# Fitting a nanobody to a Trueperella toxin

How can a binder cover exposed hydrophobic side chains while satisfying the acidic groups and backbone around them? That is the problem posed by this site on a toxin from Trueperella, possibly one domain of the protein.

Target sequence: MKLHASARKHQVNQGLTDDGIILAAEFALWVEPLDDENPQRELRLGFDDAGRLLETVVLIFDSGNELIIHAMKARPQYIALLP

Starting nanobody (VHH): QVQLVESGGGSVQAGGSLRLSCAASGNISILGIVGWFRQAPGKEREGVAALKVSDGKGYYADSVKGRFTVSLDNAKNTVYLQMNSLKPEDTALYYCAAPESGPSSSYRKEPYKGYWGQGTQVTVSA

Folding the sequences together gives this model.
Amino acid sequence: MKLHASARKHQVNQGLTDDGIILAAEFALWVEPLDDENPQRELRLGFDDAGRLLETVVLIFDSGNELIIHAMKARPQYIALLP
Amino acid sequence: QVQLVESGGGSVQAGGSLRLSCAASGNISILGIVGWFRQAPGKEREGVAALKVSDGKGYYADSVKGRFTVSLDNAKNTVYLQMNSLKPEDTALYYCAAPESGPSSSYRKEPYKGYWGQGTQVTVSA
Repeated sequence: MKLHASARKHQVNQGLTDDGIILAAEFALWVEPLDDENPQRELRLGFDDAGRLLETVVLIFDSGNELIIHAMKARPQYIALLP
Repeated sequence: QVQLVESGGGSVQAGGSLRLSCAASGNISILGIVGWFRQAPGKEREGVAALKVSDGKGYYADSVKGRFTVSLDNAKNTVYLQMNSLKPEDTALYYCAAPESGPSSSYRKEPYKGYWGQGTQVTVSA
């Protein structure tokens, strides 16, 4: 799984790391499709390497390749989605 | 299909120890990662620790680093959370959770939630 530069936009301001973002996206505990396009955008909620809940957006290509295009600390409305 | 069942919760005094177990009904090696989470009354659920199954690497929230340790017993399909030097603020319902068989997939039309246990209560008195 790769990060696009756009996924790092909040990285410095929120103290995120590449490895933490990849961990959160790779092992998401909530996944929601955002569209029916190709590549498809998925919203994912997962915990990073410091126990923070992150929201990520991942592009899913027909090849099976995945690209993280957005990452930040999850907003409160998304925390409420977890079971 | 995998079911996760927590056990090992209970009441202890501050400074005490407990070991939680997260037993998987299926092959735990397909889960990729097993995470421990907790929720105290009136608070948001938070991550506590996680274990990457492929290499046994542990990840820890700052509030528990040095006190909690995750480990895997592959033969028993079980992940452990060893909790030492417990504090009253560790009082919570503890869950283990794991992603459903790889979040990477072709098109999805519906959300999914991963696998979650029912929780085990930990109470730490002053």

All structures and binding outcomes here are computed, not measured. Residues are numbered sequentially along each chain, not by an antibody scheme. Each candidate makes substitutions in the nanobody and is compared with the parent sequence, the best design so far.

At the start, binder Ile33, Lys52 and Pro99 pack against target Phe27, while framework Phe37 and Trp116 cover target Leu29. The binder's third loop, CDR3, runs along the target strand carrying Trp30 and Val31.

## Candidate 1

What follows from Pro99 to Val, Ser104 to Gly and Arg108 to Tyr, all in CDR3?

Result: The candidate ranks about the same, so the parent sequence stays. Val99 keeps target Phe27 and adds Leu29, while Tyr108 gives up arginine's salt bridge to target Glu42 and backbone hydrogen bond to Gln40. Gains and losses may cancel.

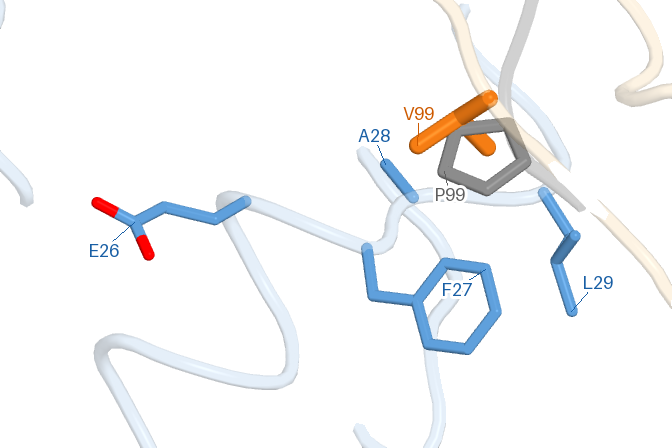
Pro99 to Val near target Phe27 and Leu29, with the old side chain gray, the new one orange and target residues blue. Dashes in these pictures mark polar contacts in a single prediction; the description keeps to bonds found in a majority of the models.

## Candidate 2

How does CDR3 respond to Pro103 to Ser, Pro111 to Gly and Gly114 to Leu?

Result: It ranks far worse, with no reliable binding geometry. Pro111 had rested on target Trp30 and Glu32. Removing two prolines and a glycine could reshape the loop, though no single cause is isolated.

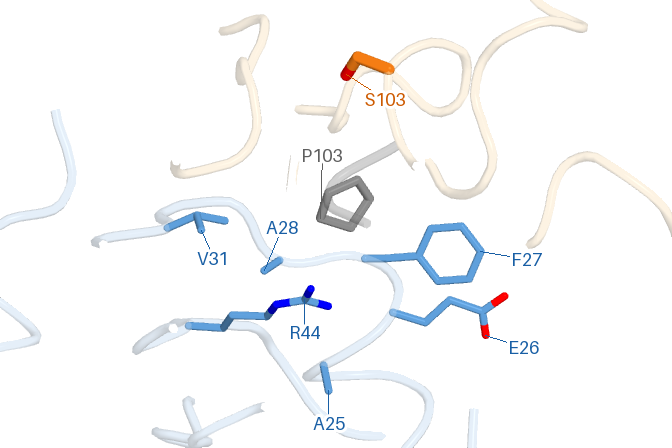
Pro103 to Ser, overlaid on the earlier pose near target Phe27 and Arg44.

## Candidate 3

What about Tyr59 to Ile in CDR2, with Ser104 to Phe and Ser106 to Asp in CDR3?

Result: These substitutions are expected to reduce affinity. The binder shifts, and Ile59 keeps target Leu23 but trades Asp49 for Phe27. Neither new CDR3 side chain finds a lasting partner, and binder Ala97 and Pro99 lose their hydrophobic contacts.

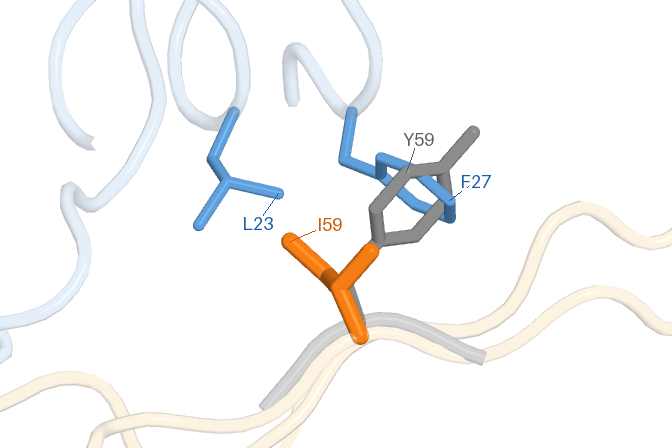
Tyr59 to Ile near target Leu23 and Phe27, with the old binder overlaid on the new pose.

## Candidate 4

What happens with Gly32 to Ser in CDR1, plus Ser106 to Arg and Tyr112 to Leu in CDR3?

Result: The candidate ranks better and becomes the parent sequence. Where serine only grazed the target, Arg106 forms a salt bridge with Asp62 and a backbone hydrogen bond to Gln40, plausibly suiting this acidic patch. Ser32 packs on target Phe27, and Leu112 preserves the backbone pairing with target Val31.

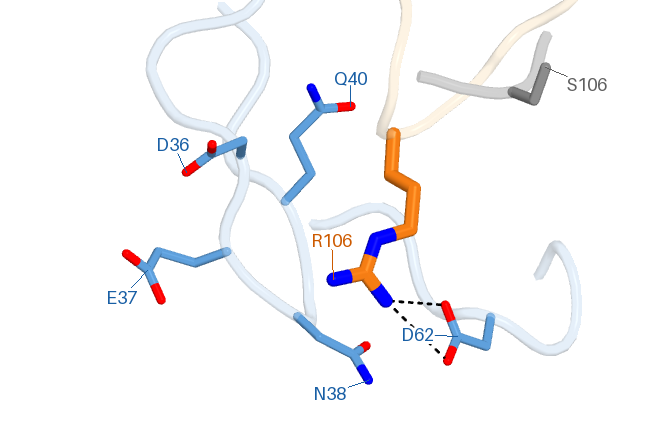
Ser106 to Arg near target Gln40 and Asp62, with the old binder overlaid on the new pose.

## Candidate 5

How do Ile33 to Val, Lys57 to Ser and Ala97 to Tyr, one in each CDR, fare together?

Result: A large reduction in affinity is expected. Val33 adds contact with target Leu29, and Tyr97 hydrogen-bonds to that residue's backbone and reaches Pro83. Binder Arg106 and Arg108 rearrange their hydrogen bonds, but the contacts do not explain so large a fall.

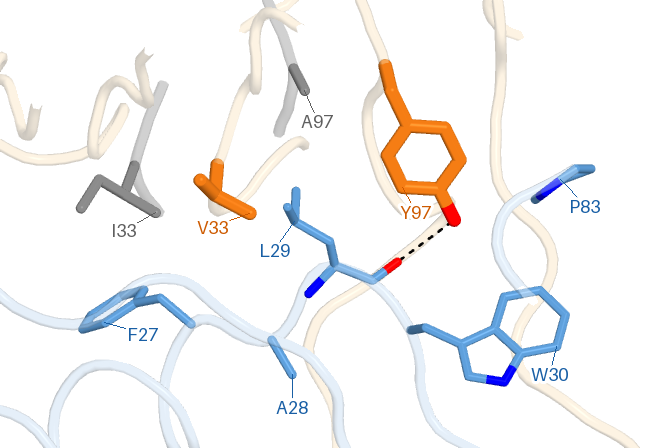
Ala97 to Tyr and Ile33 to Val near target Phe27, Leu29 and Pro83.

## Candidate 6

What comes of Ala98 to Phe, Ser104 to Ile and Arg108 to Trp in CDR3?

Result: The candidate ranks much worse. Trp108 exchanges the salt bridge to target Glu42 for packing on Glu32 and Leu81, and Phe98 finds no stable partner. As the pose moves, binder Phe37 leaves target Leu29 and Pro99 leaves target Phe27, suggesting that the added bulk displaces central contacts.

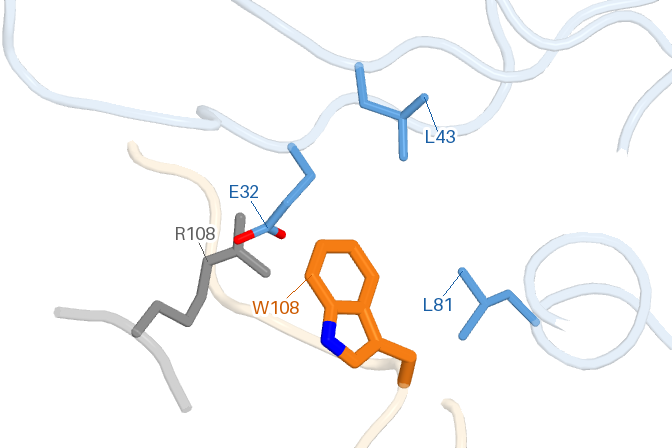
Arg108 to Trp near target Glu32 and Leu81, with the old binder overlaid on the new pose.

## Candidate 7

What is the effect of Ser32 to Tyr in CDR1, with Ala98 to Asp and Leu112 to Ile in CDR3?

Result: It ranks far worse, and no dependable complex emerges. Ser32 had touched target Phe27, and Ala98 lay near target Leu29. Extra bulk or charge beside this hydrophobic patch may be responsible, but that cannot be checked without a pose.

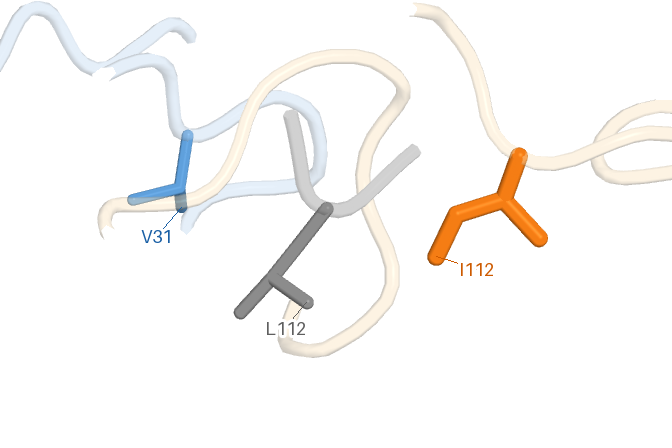
Leu112 to Ile, overlaid on the earlier pose beside target Val31.

## Candidate 8

Where do Ala97 to Tyr, Pro99 to Ser and Leu112 to Tyr in CDR3 lead?

Result: The combination is expected to enhance affinity and is carried forward. Tyr97 covers target Phe47 as well as Leu29. Ser99 replaces proline's packing on target Phe27 with a hydrogen bond to the Ala28 backbone, and Tyr112 keeps the pairing with target Val31. Tyr97 also appeared in candidate 5, so its value may depend on the accompanying residues.

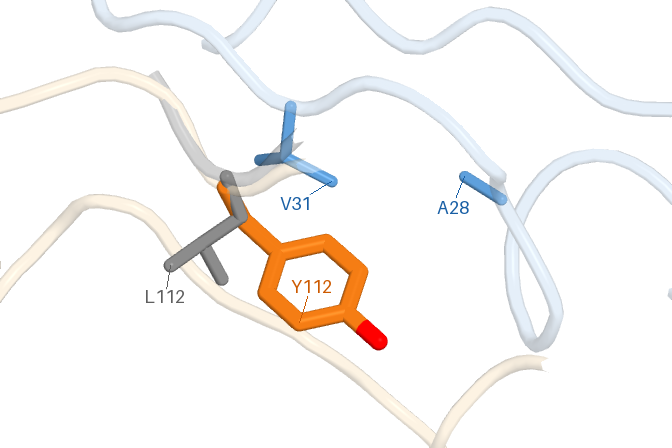
Leu112 to Tyr near target Ala28 and Val31.

## Candidate 9

What do Lys57 to Ser in CDR2 and Glu100 to Asp in CDR3 do?

Result: This candidate ranks better and is the new parent sequence. Both shorter side chains only brush the target, so the benefit is probably indirect. The pose shifts, bringing binder Phe37 onto target Pro83, Glu46 onto target Gly51 and Tyr59 onto target Phe27.

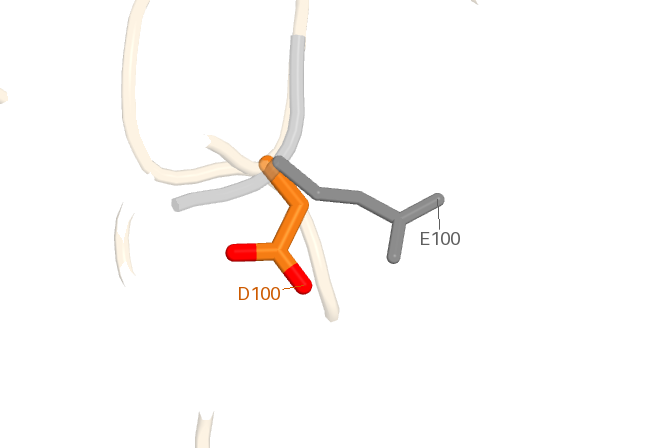
Glu100 to Asp, with the old binder overlaid on the new pose and no target residue close enough to draw.

## Candidate 10

How does the design take Gly56 to Ala in CDR2, with Tyr97 to Ala and Arg106 to Ser in CDR3?

Result: Affinity is expected to be greatly reduced. Ala97 still touches target Leu29 but lacks the hydrogen bond tyrosine had been making to the Phe27 backbone. Ser106 loses the salt bridge with target Asp62, and the shifted framework loses contacts with target Leu82 and Pro83. Either reversion could contribute, as could Ala56.

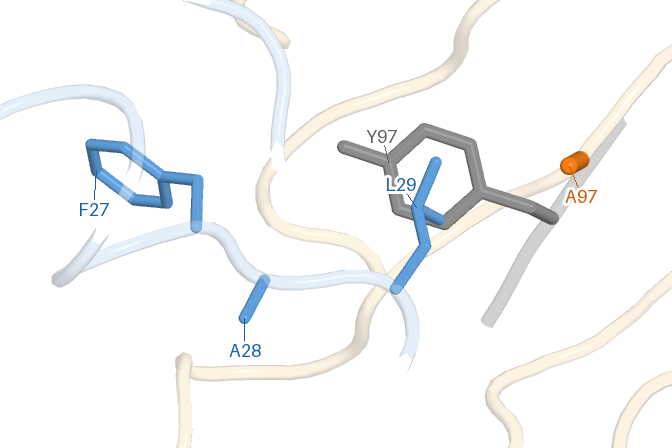
Tyr97 to Ala near target Phe27, Ala28 and Leu29.

## Candidate 11

What results from Tyr59 to His in CDR2, plus Ser99 to Asp and Gly114 to Asp in CDR3?

Result: The candidate ranks worse. His59 retains much of tyrosine's packing, but its hydrogen bond moves from the backbone of target Asp48 to that of Phe47. Asp99 and Asp114 lose hydrogen bonds to the backbone of target Ala28 and Leu29, respectively. Carboxylates may be poorly suited to this acid-flanked hydrophobic patch.

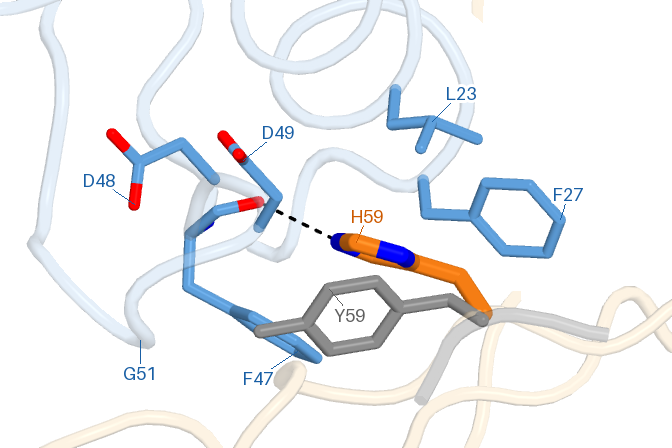
Tyr59 to His near target Leu23, Phe27, Phe47 and Asp48.

## Candidate 12

What happens with Ser32 to Gly and Ile33 to Val in CDR1, and Glu110 to Asn in CDR3?

Result: Enhanced affinity is expected, and this becomes the parent sequence. Val33 keeps target Phe27, while Gly32 and Asn110 make no lasting contact. Backbone pairing with target Val31 passes from binder Tyr112 to Lys113, and Trp116 gains target Trp30. Removing a negative charge may help the loop resettle. All three substitutions from candidate 5 are now present, showing how much context matters.

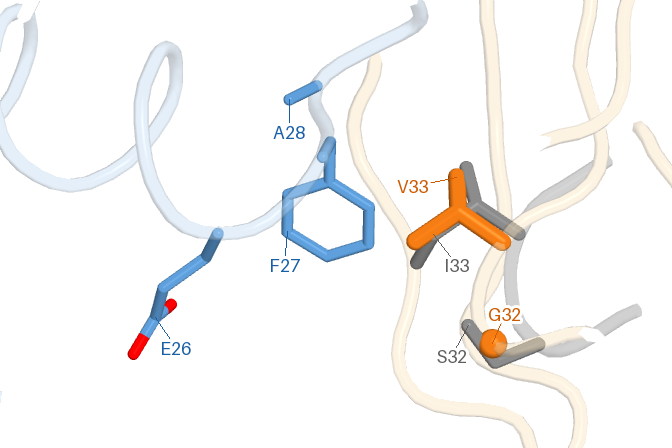
Ile33 to Val and Ser32 to Gly near target Glu26, Phe27 and Ala28.

## Candidate 13

How do Arg108 to Tyr and Lys113 to Phe in CDR3 compare?

Result: Little change in affinity is expected, and the parent sequence stands. Arg108 no longer had a steady partner to lose. Phe113 packs on target Trp30 and Glu32 as lysine did, which may offset losing the backbone bond to Val31.

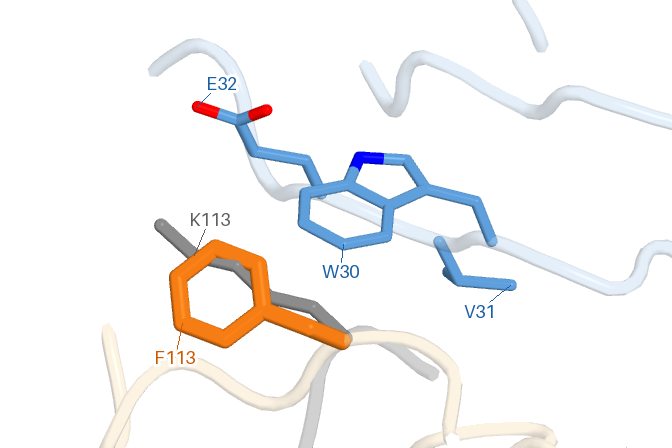
Lys113 to Phe beside target Trp30, Val31 and Glu32.

## Candidate 14

What about Leu51 to Pro and Lys52 to Ser in CDR2, with Ser101 to Arg in CDR3?

Result: It ranks far worse and yields no trustworthy pose. Lys52 had packed on target Phe27 and formed a salt bridge with Glu26, a reach and charge that serine lacks. Pro51 could also distort the binder's strand, and Arg101 could crowd the interface.

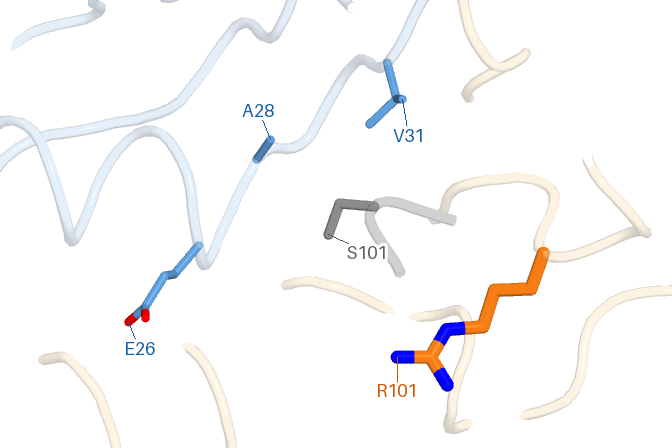
Ser101 to Arg, overlaid on the earlier pose near target Glu26, Ala28 and Val31.

## Candidate 15

What follows from Lys52 to Arg in CDR2, with Ser101 to Ala and Ser105 to Leu in CDR3?

Result: The ranking is essentially unchanged, so none is kept. Arg52 preserves the salt bridge with target Glu26, though not the packing, suggesting that the charge is what counts. Ala101 settles on target Ala28, while Leu105 forfeits a hydrogen bond to target Glu42.

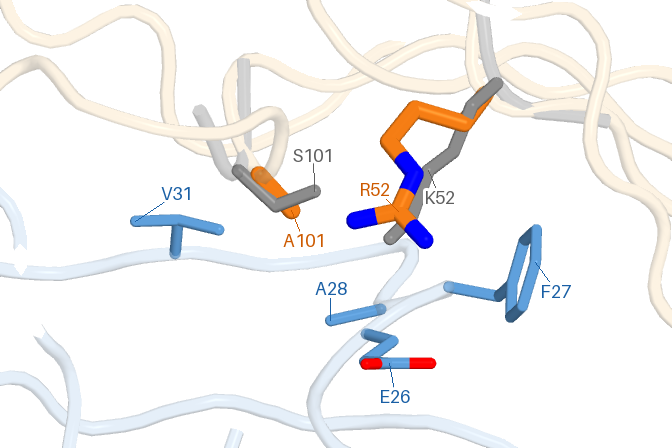
Ser101 to Ala and Lys52 to Arg near target Glu26, Phe27 and Ala28.

## Candidate 16

How do Ser101 to Leu, Ser105 to Leu and Arg108 to Lys in CDR3 perform?

Result: The candidate ranks level with the parent sequence, which is retained. Leu101 packs on target Ala28, Val31 and Arg44, while position 108 stays disengaged. The hydrogen bond from Ser105 to target Glu42 again disappears without a net penalty, so it seems replaceable.

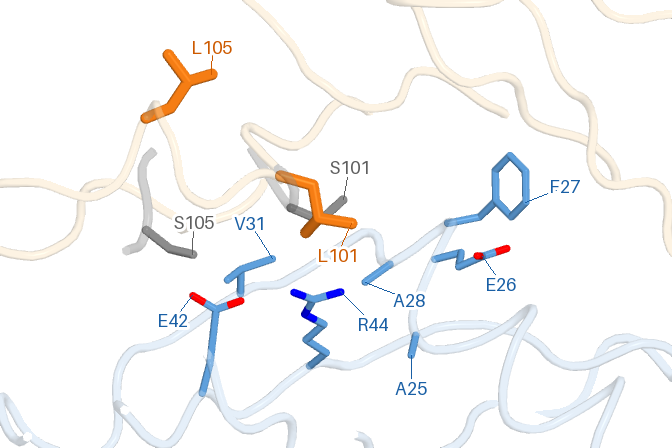
Ser101 to Leu and Ser105 to Leu near target Ala28, Val31, Glu42 and Arg44.

## Candidate 17

What comes of Ser57 to Tyr and Tyr59 to Met in CDR2, with Tyr115 to Leu in CDR3?

Result: These substitutions are expected to reduce affinity sharply. Met59 keeps target Leu23 but loses Phe27, Phe47 and the hydrogen bond to Asp48. Tyr57 and Leu115 add little, and in the shifted pose binder Phe37 leaves target Leu29. A flexible chain may fill this aromatic corner less well than a ring.

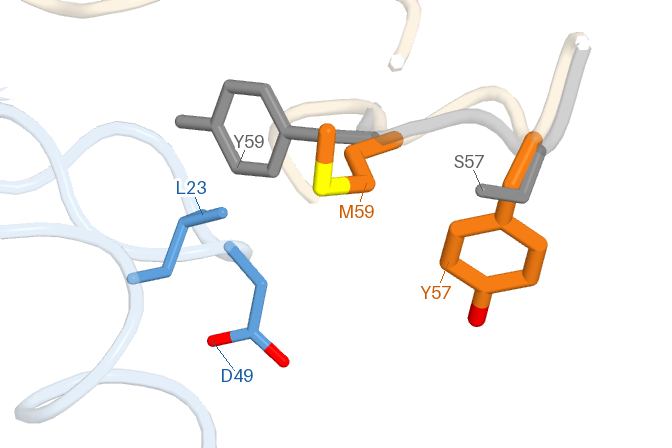
Tyr59 to Met and Ser57 to Tyr near target Leu23 and Asp49, with the old binder overlaid on the new pose.

## Candidate 18

What is the effect of Tyr59 to Phe in CDR2, with Ser99 to Thr and Ser105 to Thr in CDR3?

Result: It ranks worse. Phe59 still covers target Leu23 and Phe27 but loses Phe47 and has no hydroxyl for the Asp48 backbone. Thr99 keeps its bond to target Ala28, and Thr105 drops the seemingly replaceable one to Glu42. The missing hydroxyl is therefore a plausible, though unisolated, cause.

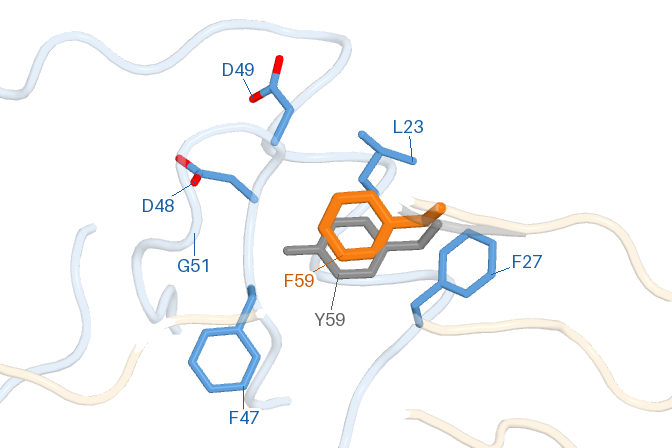
Tyr59 to Phe near target Leu23, Phe27, Phe47 and Asp48.

## Candidate 19

How do Tyr59 to Lys in CDR2, and Arg108 to Asp and Tyr112 to Asp in CDR3, fare?

Result: Reduced affinity is expected. Lys59 reaches target Leu23 and Phe27 and hydrogen-bonds to the Phe47 backbone, but loses tyrosine's packing on Phe47 and its bond to Asp48. Neither aspartate finds a steady partner, and their charge may be unwelcome near an acidic surface.

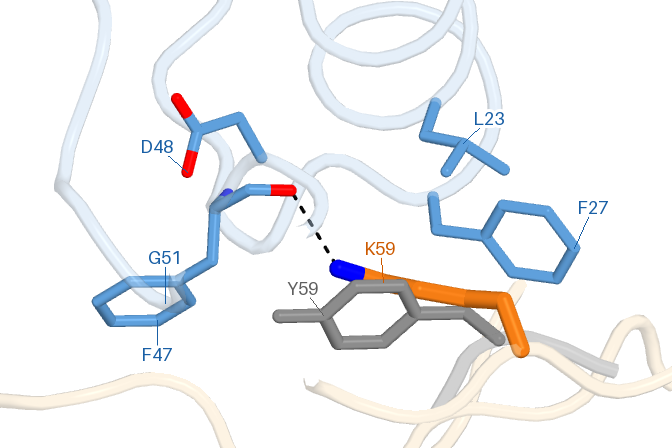
Tyr59 to Lys near target Leu23, Phe27, Phe47 and Asp48.

## What the predictions favor

Candidate 12 is the best design overall, ranking far better than the start with a confidently predicted interface. It differs from the start at Val33, Ser57, Tyr97, Ser99, Asp100, Arg106 and Asn110.

Final sequence: QVQLVESGGGSVQAGGSLRLSCAASGNISILGVVGWFRQAPGKEREGVAALKVSDGSGYYADSVKGRFTVSLDNAKNTVYLQMNSLKPEDTALYYCYASDSGPSSRYRKNPYKGYWGQGTQVTVSA

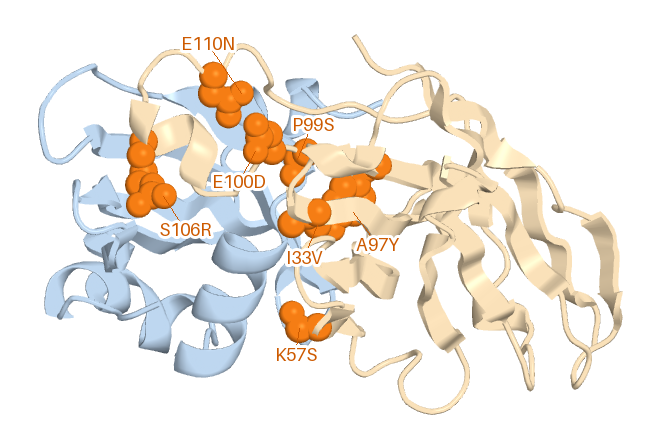
The final complex, with the target pale blue, the binder pale orange and side chains that differ from the start as orange spheres.

The predictions favor hydrophobic cover for target Phe27, Leu29, Phe47 and Pro83, supplied by binder Val33, Phe37, Tyr59, Tyr97 and Trp116. Tyrosine suits binder positions 59 and 97, apparently because it both packs and hydrogen-bonds to target backbone. Every candidate replacing Tyr59 ranks worse, although each carries other substitutions too.

Exposed target backbone offers further anchors: a small hydroxyl side chain at binder position 99 meets Ala28, binder Arg45 meets Leu82 and Pro83, and the main chain of binder Gly47 and Lys113 pairs with Gly51 and Val31. Position 52 favors a positive side chain facing target Glu26. Arg106 may also help, though its salt bridge is not among the final design's steady contacts.

Binder positions 101, 105 and 108 appear more tolerant. The predictions argue against adding acidic residues near the interface, placing bulk or charge at binder position 98, and combining substitutions that remove CDR3's prolines.